Q: What surface of the target does this binder cover?

A: The target is a choline kinase N-terminal domain-containing protein from fabids. The binder, a nanobody, covers an aromatic-rich helical surface and neighbouring loops. All structures and binding outcomes here are computed, with no experiment behind them.

Q: Here are the sequences, each numbered sequentially, without antibody numbering.

Target: MSRDYEYASYNPVAYDLANHFCEMVANYHSETPHVLDYSNYPGLEERQRFVRIYLSSAGYQPSDADVDELVDKSEKYTLANHLFWGLWGIISGYVNKIDFDYVEYARQRFQQYWLRKPALLGDKAKMAL

Starting binder: QVQLVESGGGLVRPGGSLRLSCAASGSISSFQVLGWYRQAPGKQRELVARIFSNGYTAYADSVKGRFTISRDNAKNAVYLQMNSLKPEDTAVYYCNAVKASLGITEYWGQGTQVTVSS

A model of the two together, with the target as the first chain:
Amino acid sequence: MSRDYEYASYNPVAYDLANHFCEMVANYHSETPHVLDYSNYPGLEERQRFVRIYLSSAGYQPSDADVDELVDKSEKYTLANHLFWGLWGIISGYVNKIDFDYVEYARQRFQQYWLRKPALLGDKAKMAL
Amino acid sequence: QVQLVESGGGLVRPGGSLRLSCAASGSISSFQVLGWYRQAPGKQRELVARIFSNGYTAYADSVKGRFTISRDNAKNAVYLQMNSLKPEDTAVYYCNAVKASLGITEYWGQGTQVTVSS
Repeated sequence: MSRDYEYASYNPVAYDLANHFCEMVANYHSETPHVLDYSNYPGLEERQRFVRIYLSSAGYQPSDADVDELVDKSEKYTLANHLFWGLWGIISGYVNKIDFDYVEYARQRFQQYWLRKPALLGDKAKMAL
Repeated sequence: QVQLVESGGGLVRPGGSLRLSCAASGSISSFQVLGWYRQAPGKQRELVARIFSNGYTAYADSVKGRFTISRDNAKNAVYLQMNSLKPEDTAVYYCNAVKASLGITEYWGQGTQVTVSS
């Protein structure tokens, strides 16, 4: 009937999911609250399970392809999520004087951006060498 | 359109206490960072306290040990317990919330006056 819901490159649900998954790496230790622990980032199966539950709770009956597509889009949006929170950290470290190491937080977010970008966007030139 | 409304300000003697409340028109569980700023007459607005989505709290040196920020997701509220108040704490206090949308969006309350005076 209709396959015609190829909605735009922007997907606010995918971005919200990306932010959610990235927040799971937050360090709960009070002495180093700015330190991010990426071993807590959910694996593929956990992300697929979360997305399926999320869509089902919203009233959809997602196929495996629907779940995989949204998981893939959310992973690409983690790049934007790292950039935005990284920039927020730099600005906050400049303007705010509270007990949180904003600059180190930002460095970790930017580090993840650079580490993940080739695999998520398929930068063939860099990978081919 | 999230609205933030502060209350609980007033006049208090030095050494007294006040509890500020910030009511949100939407769910505060969707915000990654919540905080309180203050602005005294003729001064720049300054961050006083923050609470992060993971529960971590952070404070300006001038209030550390005297002020406590907290949140209640069920009531959609953020609080600032202010103890051992000093004349230097006199300011308008603003609630602030930060949300990850496409970009970073900040929301501000209208402010509540706190006056510490004998």

Is Q32A+V33I bad news for predicted binding?

A: Yes, it suffers badly, and no reliable pose emerges. In CDR1, binder Gln32 hydrogen-bonds to target Glu23, and Val33 rests against target Trp85 and Trp88. Alanine cannot make that bond and isoleucine may crowd the rings, but either could be responsible.

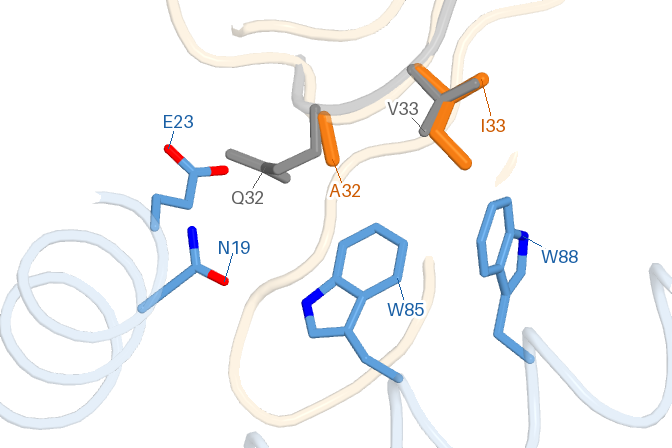
Q32A+V33I overlaid on the earlier pose near target Glu23, Trp85 and Trp88, with old side chains gray, new ones orange and target residues blue. The close-ups each come from a single predicted structure, whose polar contacts are dashed; some don't hold up in repeat predictions, and the text doesn't count them.

Q: Tag S53R+K99R as predicted better, worse or tied.

A: Better, and it becomes the running best. In CDR2, binder Ser53 hardly reaches target Glu23, whereas the longer, positive arginine forms a salt bridge with it. That plausibly outweighs Gln32 losing its bond to Glu23. Arg99 in CDR3 only grazes target Phe84 and Trp85, though its share cannot be separated.

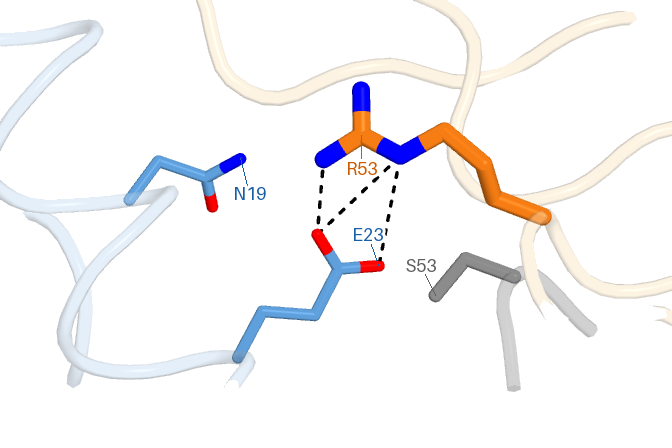
S53R beside target Asn19 and Glu23.

Q: Is R50E+N54R worth synthesizing for tighter binding?

A: Likely yes: predicted binding improves, and both mutations carry forward. Binder Arg54 keeps asparagine's contact with target Tyr28 and also reaches Glu23, hydrogen-bonding to its backbone. Glu50 gives up arginine's contacts with target Trp88 and Ser92, but keeps Ile98 and the hydrogen bond to target Tyr102, which it now lies against too.

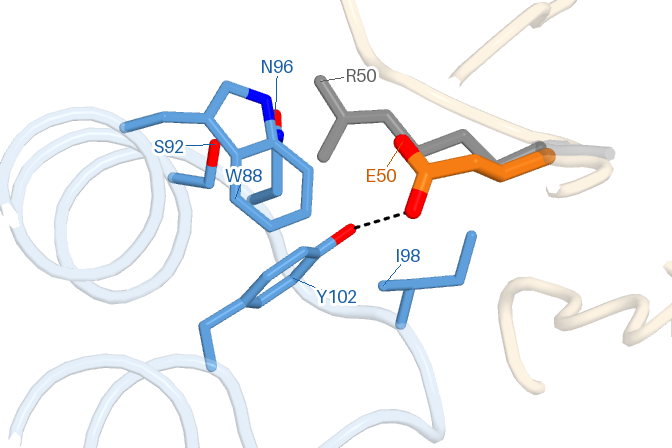
R50E among target Trp88, Ser92, Ile98 and Tyr102.

Q: Is E50R+R99K predicted to bind more tightly than the running best?

A: No, less tightly. Binder Lys99 skims target Phe84 and Trp85 much as arginine does. Arg50 retains Ile98 and the bond to target Tyr102 but loses the packing against that ring, hinting that glutamate fits better.

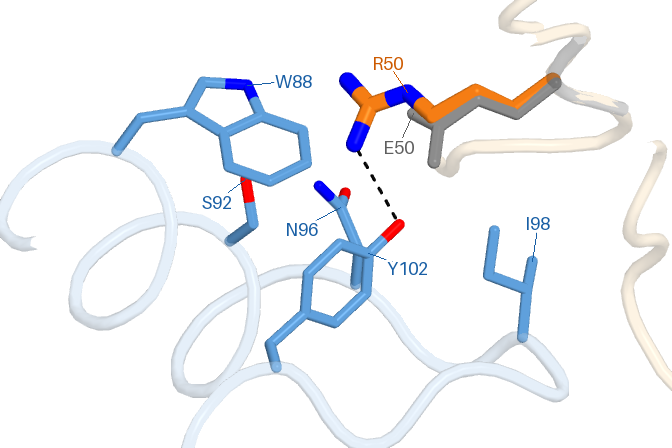
E50R near target Ile98 and Tyr102.

Q: Does predicted binding rise after R54A+Y59M+A100I?

A: No, it falls sharply, leaving no trustworthy pose. Alanine lacks binder Arg54's reach to target Glu23 and Tyr28. Binder Ala100 nestles against target Tyr15, Phe84 and Trp85, where isoleucine may not fit. Binder Tyr59 bonds to target Asp99 through its backbone, which methionine could in principle preserve.

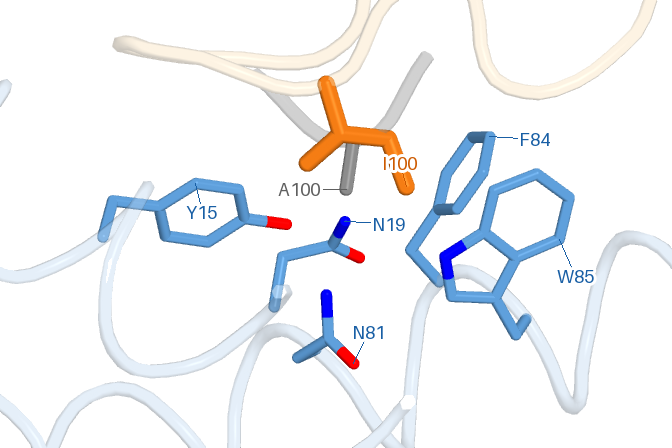
A100I beside target Tyr15, Phe84 and Trp85.

Q: Is L34V+Y56F+L102P bad news?

A: No, predicted binding rises, making this the running best. Binder Phe56 loses tyrosine's hydrogen bond to the target Asp99 backbone but stays against Tyr28, Pro33 and Phe100, so the ring seems to be what counts. Binder Pro102 touches target Tyr15 as leucine does and may stiffen CDR3. Position 34 makes no lasting contact with either side chain. The contacts alone don't explain the gain.

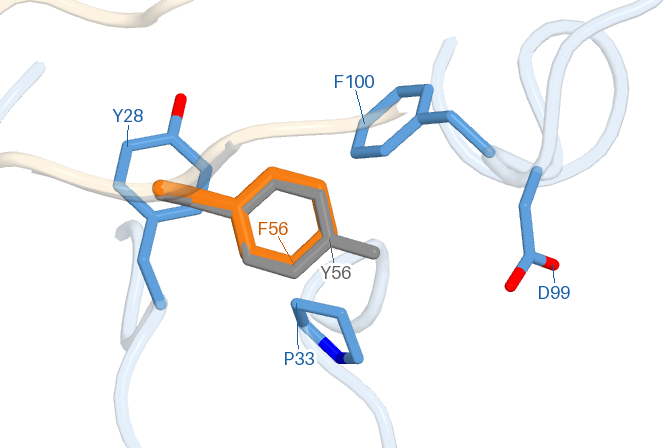
Y56F among target Tyr28, Pro33, Asp99 and Phe100.

Q: Better, worse or tied for E50R+P102L?

A: Far worse, by prediction. Binder Arg50 keeps target Ile98 and Tyr102, Leu102 adds target Tyr77 to Tyr15, and CDR3 gains other contacts. However, binder Gln32 loses its current hydrogen bond to target Asn19, Phe52 leaves Tyr28, and Arg54 stops packing against Glu23. CDR3's gains may come at the other loops' expense.

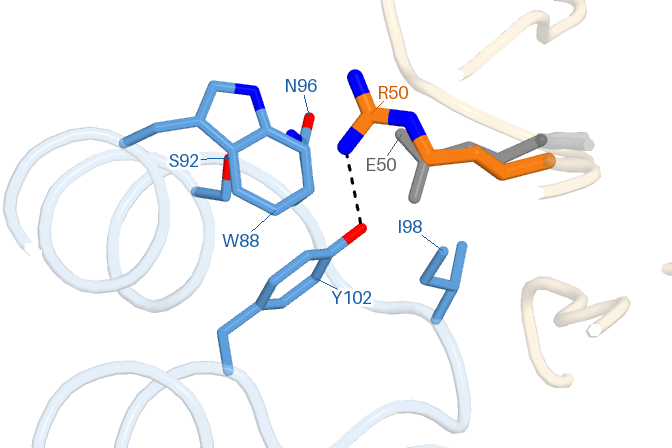
E50R beside target Trp88, Ile98 and Tyr102.

Q: Is Q32V+Y59W worth making?

A: No, it is expected to bind far worse and has no dependable pose. Valine cannot reproduce binder Gln32's bond to target Asn19 and has less reach toward Glu23 and Trp85. Tryptophan's bulk might also disturb the backbone bond from binder position 59 to target Asp99.

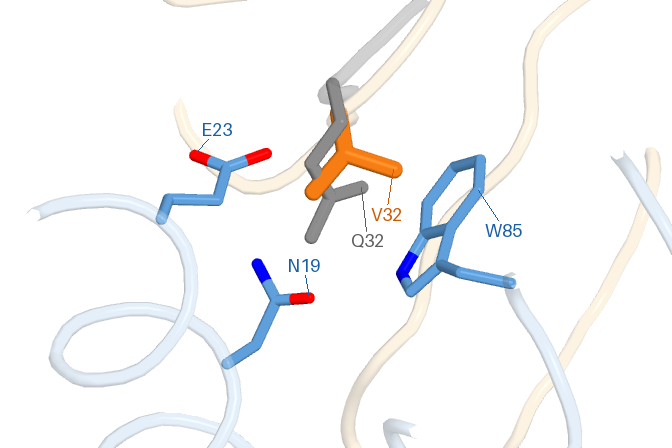
Q32V near target Asn19, Glu23 and Trp85.

Q: Does F52T+P102W bind more tightly in the prediction?

A: No, much less tightly, with no convincing placement. Binder Phe52 sits among target Tyr28, Trp88 and Phe100, an aromatic cluster that threonine is probably too small to fill. Tryptophan also puts a large ring where compact proline meets target Tyr15.

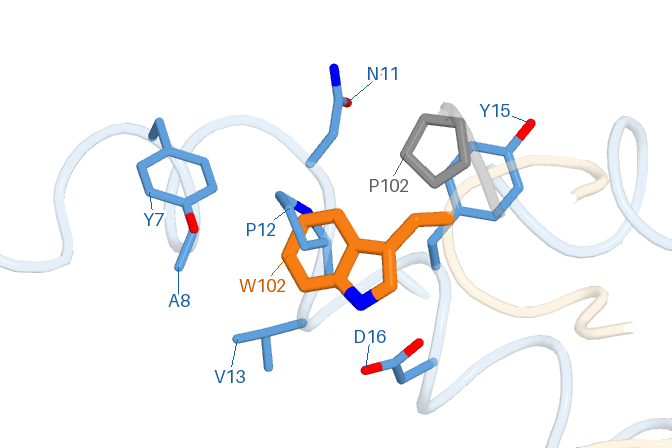
P102W overlaid on the earlier pose near target Pro12 and Tyr15.

Q: Does modelled binding rise after E50R+Y59D?

A: No, it drops steeply, and the pose is uncertain. The mutations reverse the charge facing target Ile98 and Tyr102 and put an acid near target Asp99, where binder Tyr59 makes its backbone bond. This pair alone cannot show which matters.

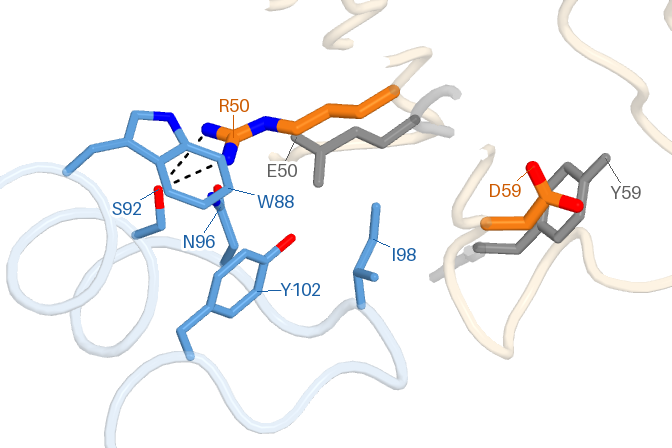
E50R+Y59D, with target Trp88, Ile98 and Tyr102 drawn.

Q: Is Y59D+P102T bad news?

A: No, the prediction is about level, and the running best stays. Binder Asp59 loses the backbone bond and only brushes target Ile98 and Asp99, while Thr102 still meets target Tyr15. Gln32 loses its bond to Asn19, and Glu50 gains packing on target Tyr102. Since Asp59 is tolerated here, Arg50 looks the likelier problem in the previous variant.

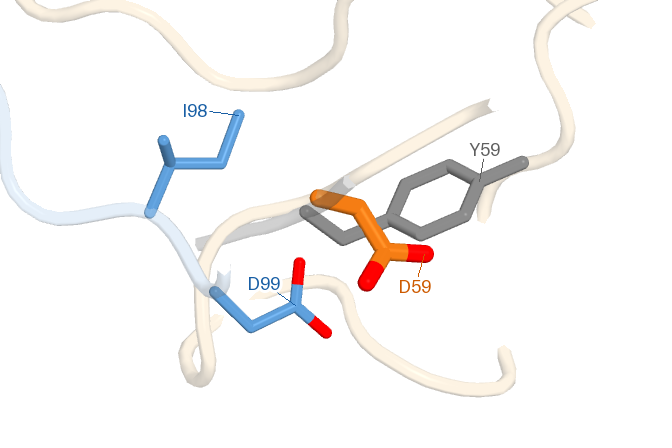
Y59D beside target Ile98 and Asp99.

Q: How would you tag F52Y+R54T?

A: Far worse in the model, without a reliable pose. Tyrosine pushes a polar hydroxyl toward the target rings surrounding binder Phe52, and threonine is probably too short to replace Arg54 against target Glu23 and Tyr28.

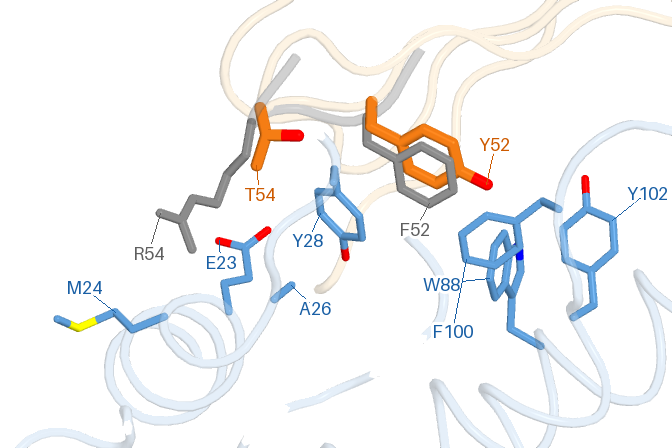
F52Y+R54T near target Glu23, Tyr28, Trp88 and Phe100.

Q: Is F52P+R54E+A58I worth synthesizing?

A: No, predicted binding is much weaker and no pose is credible. Proline removes the binder's ring from the aromatic cluster, Glu54 brings like charge toward target Glu23, and isoleucine adds bulk where Ala58 meets target Ile98 and Asp99. Any of these could hurt.

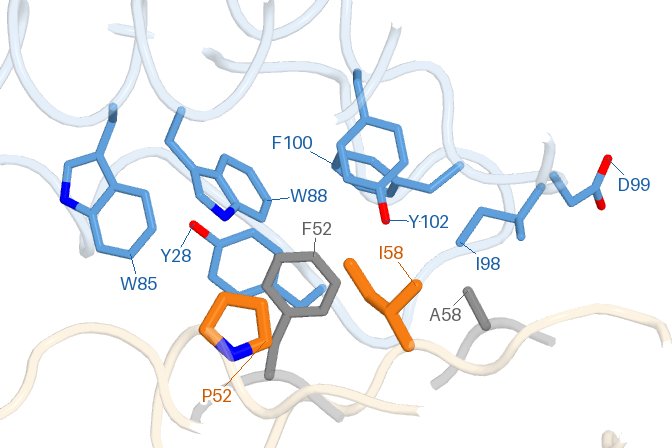
F52P+A58I near target Tyr28, Trp88, Ile98, Asp99 and Phe100.

Q: Is E50R+R54D+E106Q expected to bind more tightly?

A: No, far less tightly, with the pose unresolved. Arg50 again replaces the glutamate bonded to target Tyr102, and Asp54 swaps a long positive side chain for a short acid that Glu23 may repel. Binder Glu106 has no stable target contact to lose.

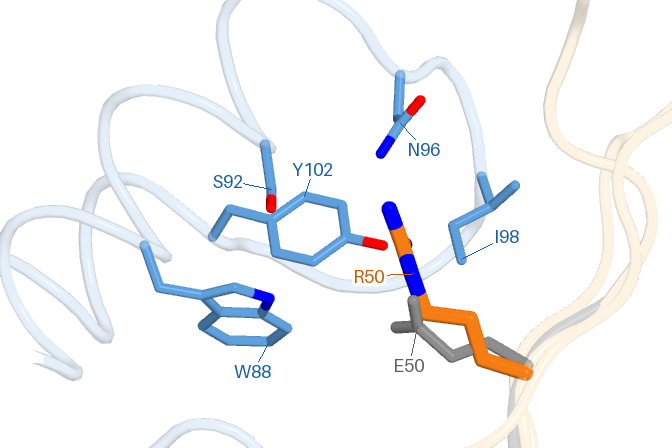
E50R overlaid on the earlier pose near target Ile98 and Tyr102.

Q: Does predicted binding rise with F56E+R99K+T105S?

A: No, it plunges, and the binder cannot be placed with confidence. Glutamate puts charge against target Tyr28, Pro33 and Phe100, a likely mismatch. The other mutations are milder: binder Arg99 only skims the target, though serine removes a methyl group from Thr105, which touches target Phe84.

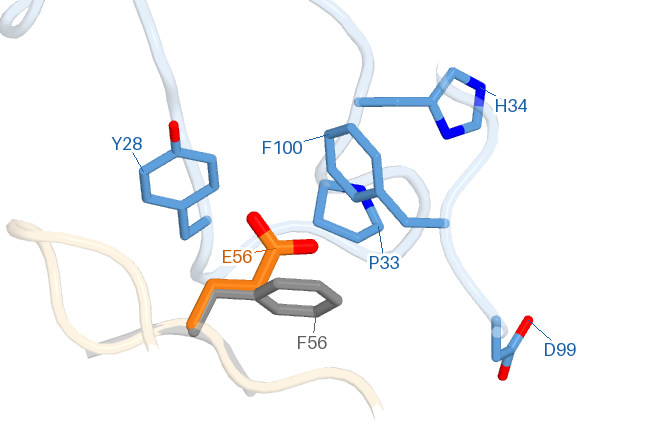
F56E overlaid on the earlier pose among target Tyr28, Pro33 and Phe100.

Q: Is Q32N+E50R+F56Y bad news?

A: Yes, predicted binding suffers greatly, with no firm pose. Binder Asn32 may fall short of target Asn19, and Arg50 again displaces glutamate beside target Tyr102. Tyr56 fits its patch in earlier designs, so it seems unlikely to explain so large a loss alone.

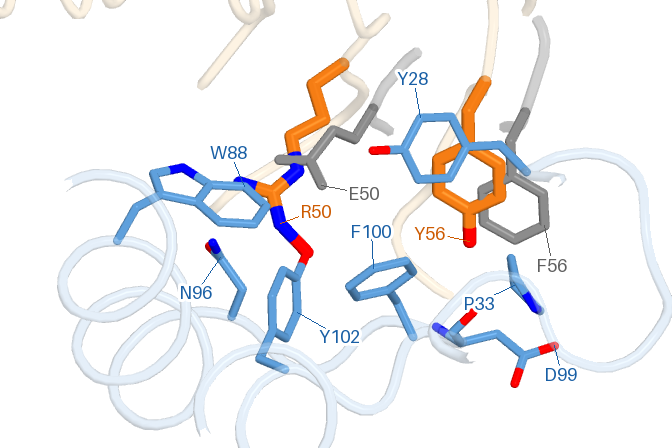
E50R+F56Y near target Tyr28, Pro33, Phe100 and Tyr102.

Q: Better, worse or tied for R53G+R99E?

A: Worse, as predicted. Binder Gly53 loses the salt bridge to target Glu23, and Glu99 loses arginine's faint contact with Phe84 and Trp85. Binder Arg54's bond to Glu23, Phe52's contact with Tyr28 and Val98's with Phe84 also go. Binder Ile104 gains Phe84 and Trp85, apparently too little to compensate.

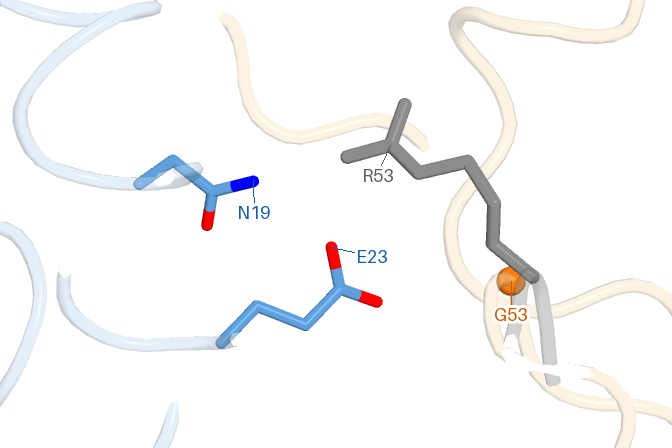
R53G beside target Asn19 and Glu23.

Q: Which design is best overall?

A: The one carrying L34V+R50E+S53R+N54R+Y56F+K99R+L102P. It has a confidently modelled interface and is predicted to bind far better than the start.

Final binder: QVQLVESGGGLVRPGGSLRLSCAASGSISSFQVVGWYRQAPGKQRELVAEIFRRGFTAYADSVKGRFTISRDNAKNAVYLQMNSLKPEDTAVYYCNAVRASPGITEYWGQGTQVTVSS

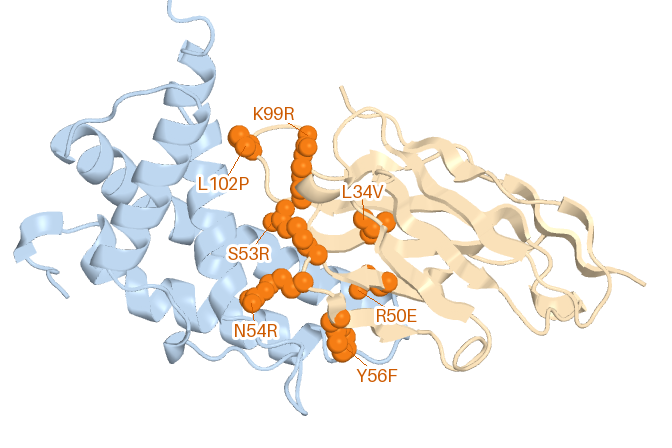
The final complex, with the target pale blue, the binder pale orange and side chains that differ from the start as orange spheres.

Q: What does this target want from a binder?

A: The predictions favor an interface centred on CDR2: arginines at binder positions 53 and 54 engaging target Glu23, phenylalanines at 52 and 56 against the rings around target Tyr28 and Phe100, and glutamate at 50 beside target Tyr102. Binder Gln32 supplies a polar link to target Asn19, while the small nonpolar Val33, Val98 and Ala100 cover target Trp85. Proline suits binder position 102, although threonine there and aspartate at 59 are tolerated together.

The predictions disfavor restoring Arg50, shortening binder residues 32, 53 or 54, replacing Phe52, placing acids at 54 or 56, and adding bulk at the snug nonpolar contacts. Because every variant combines mutations, each single-position preference remains an inference.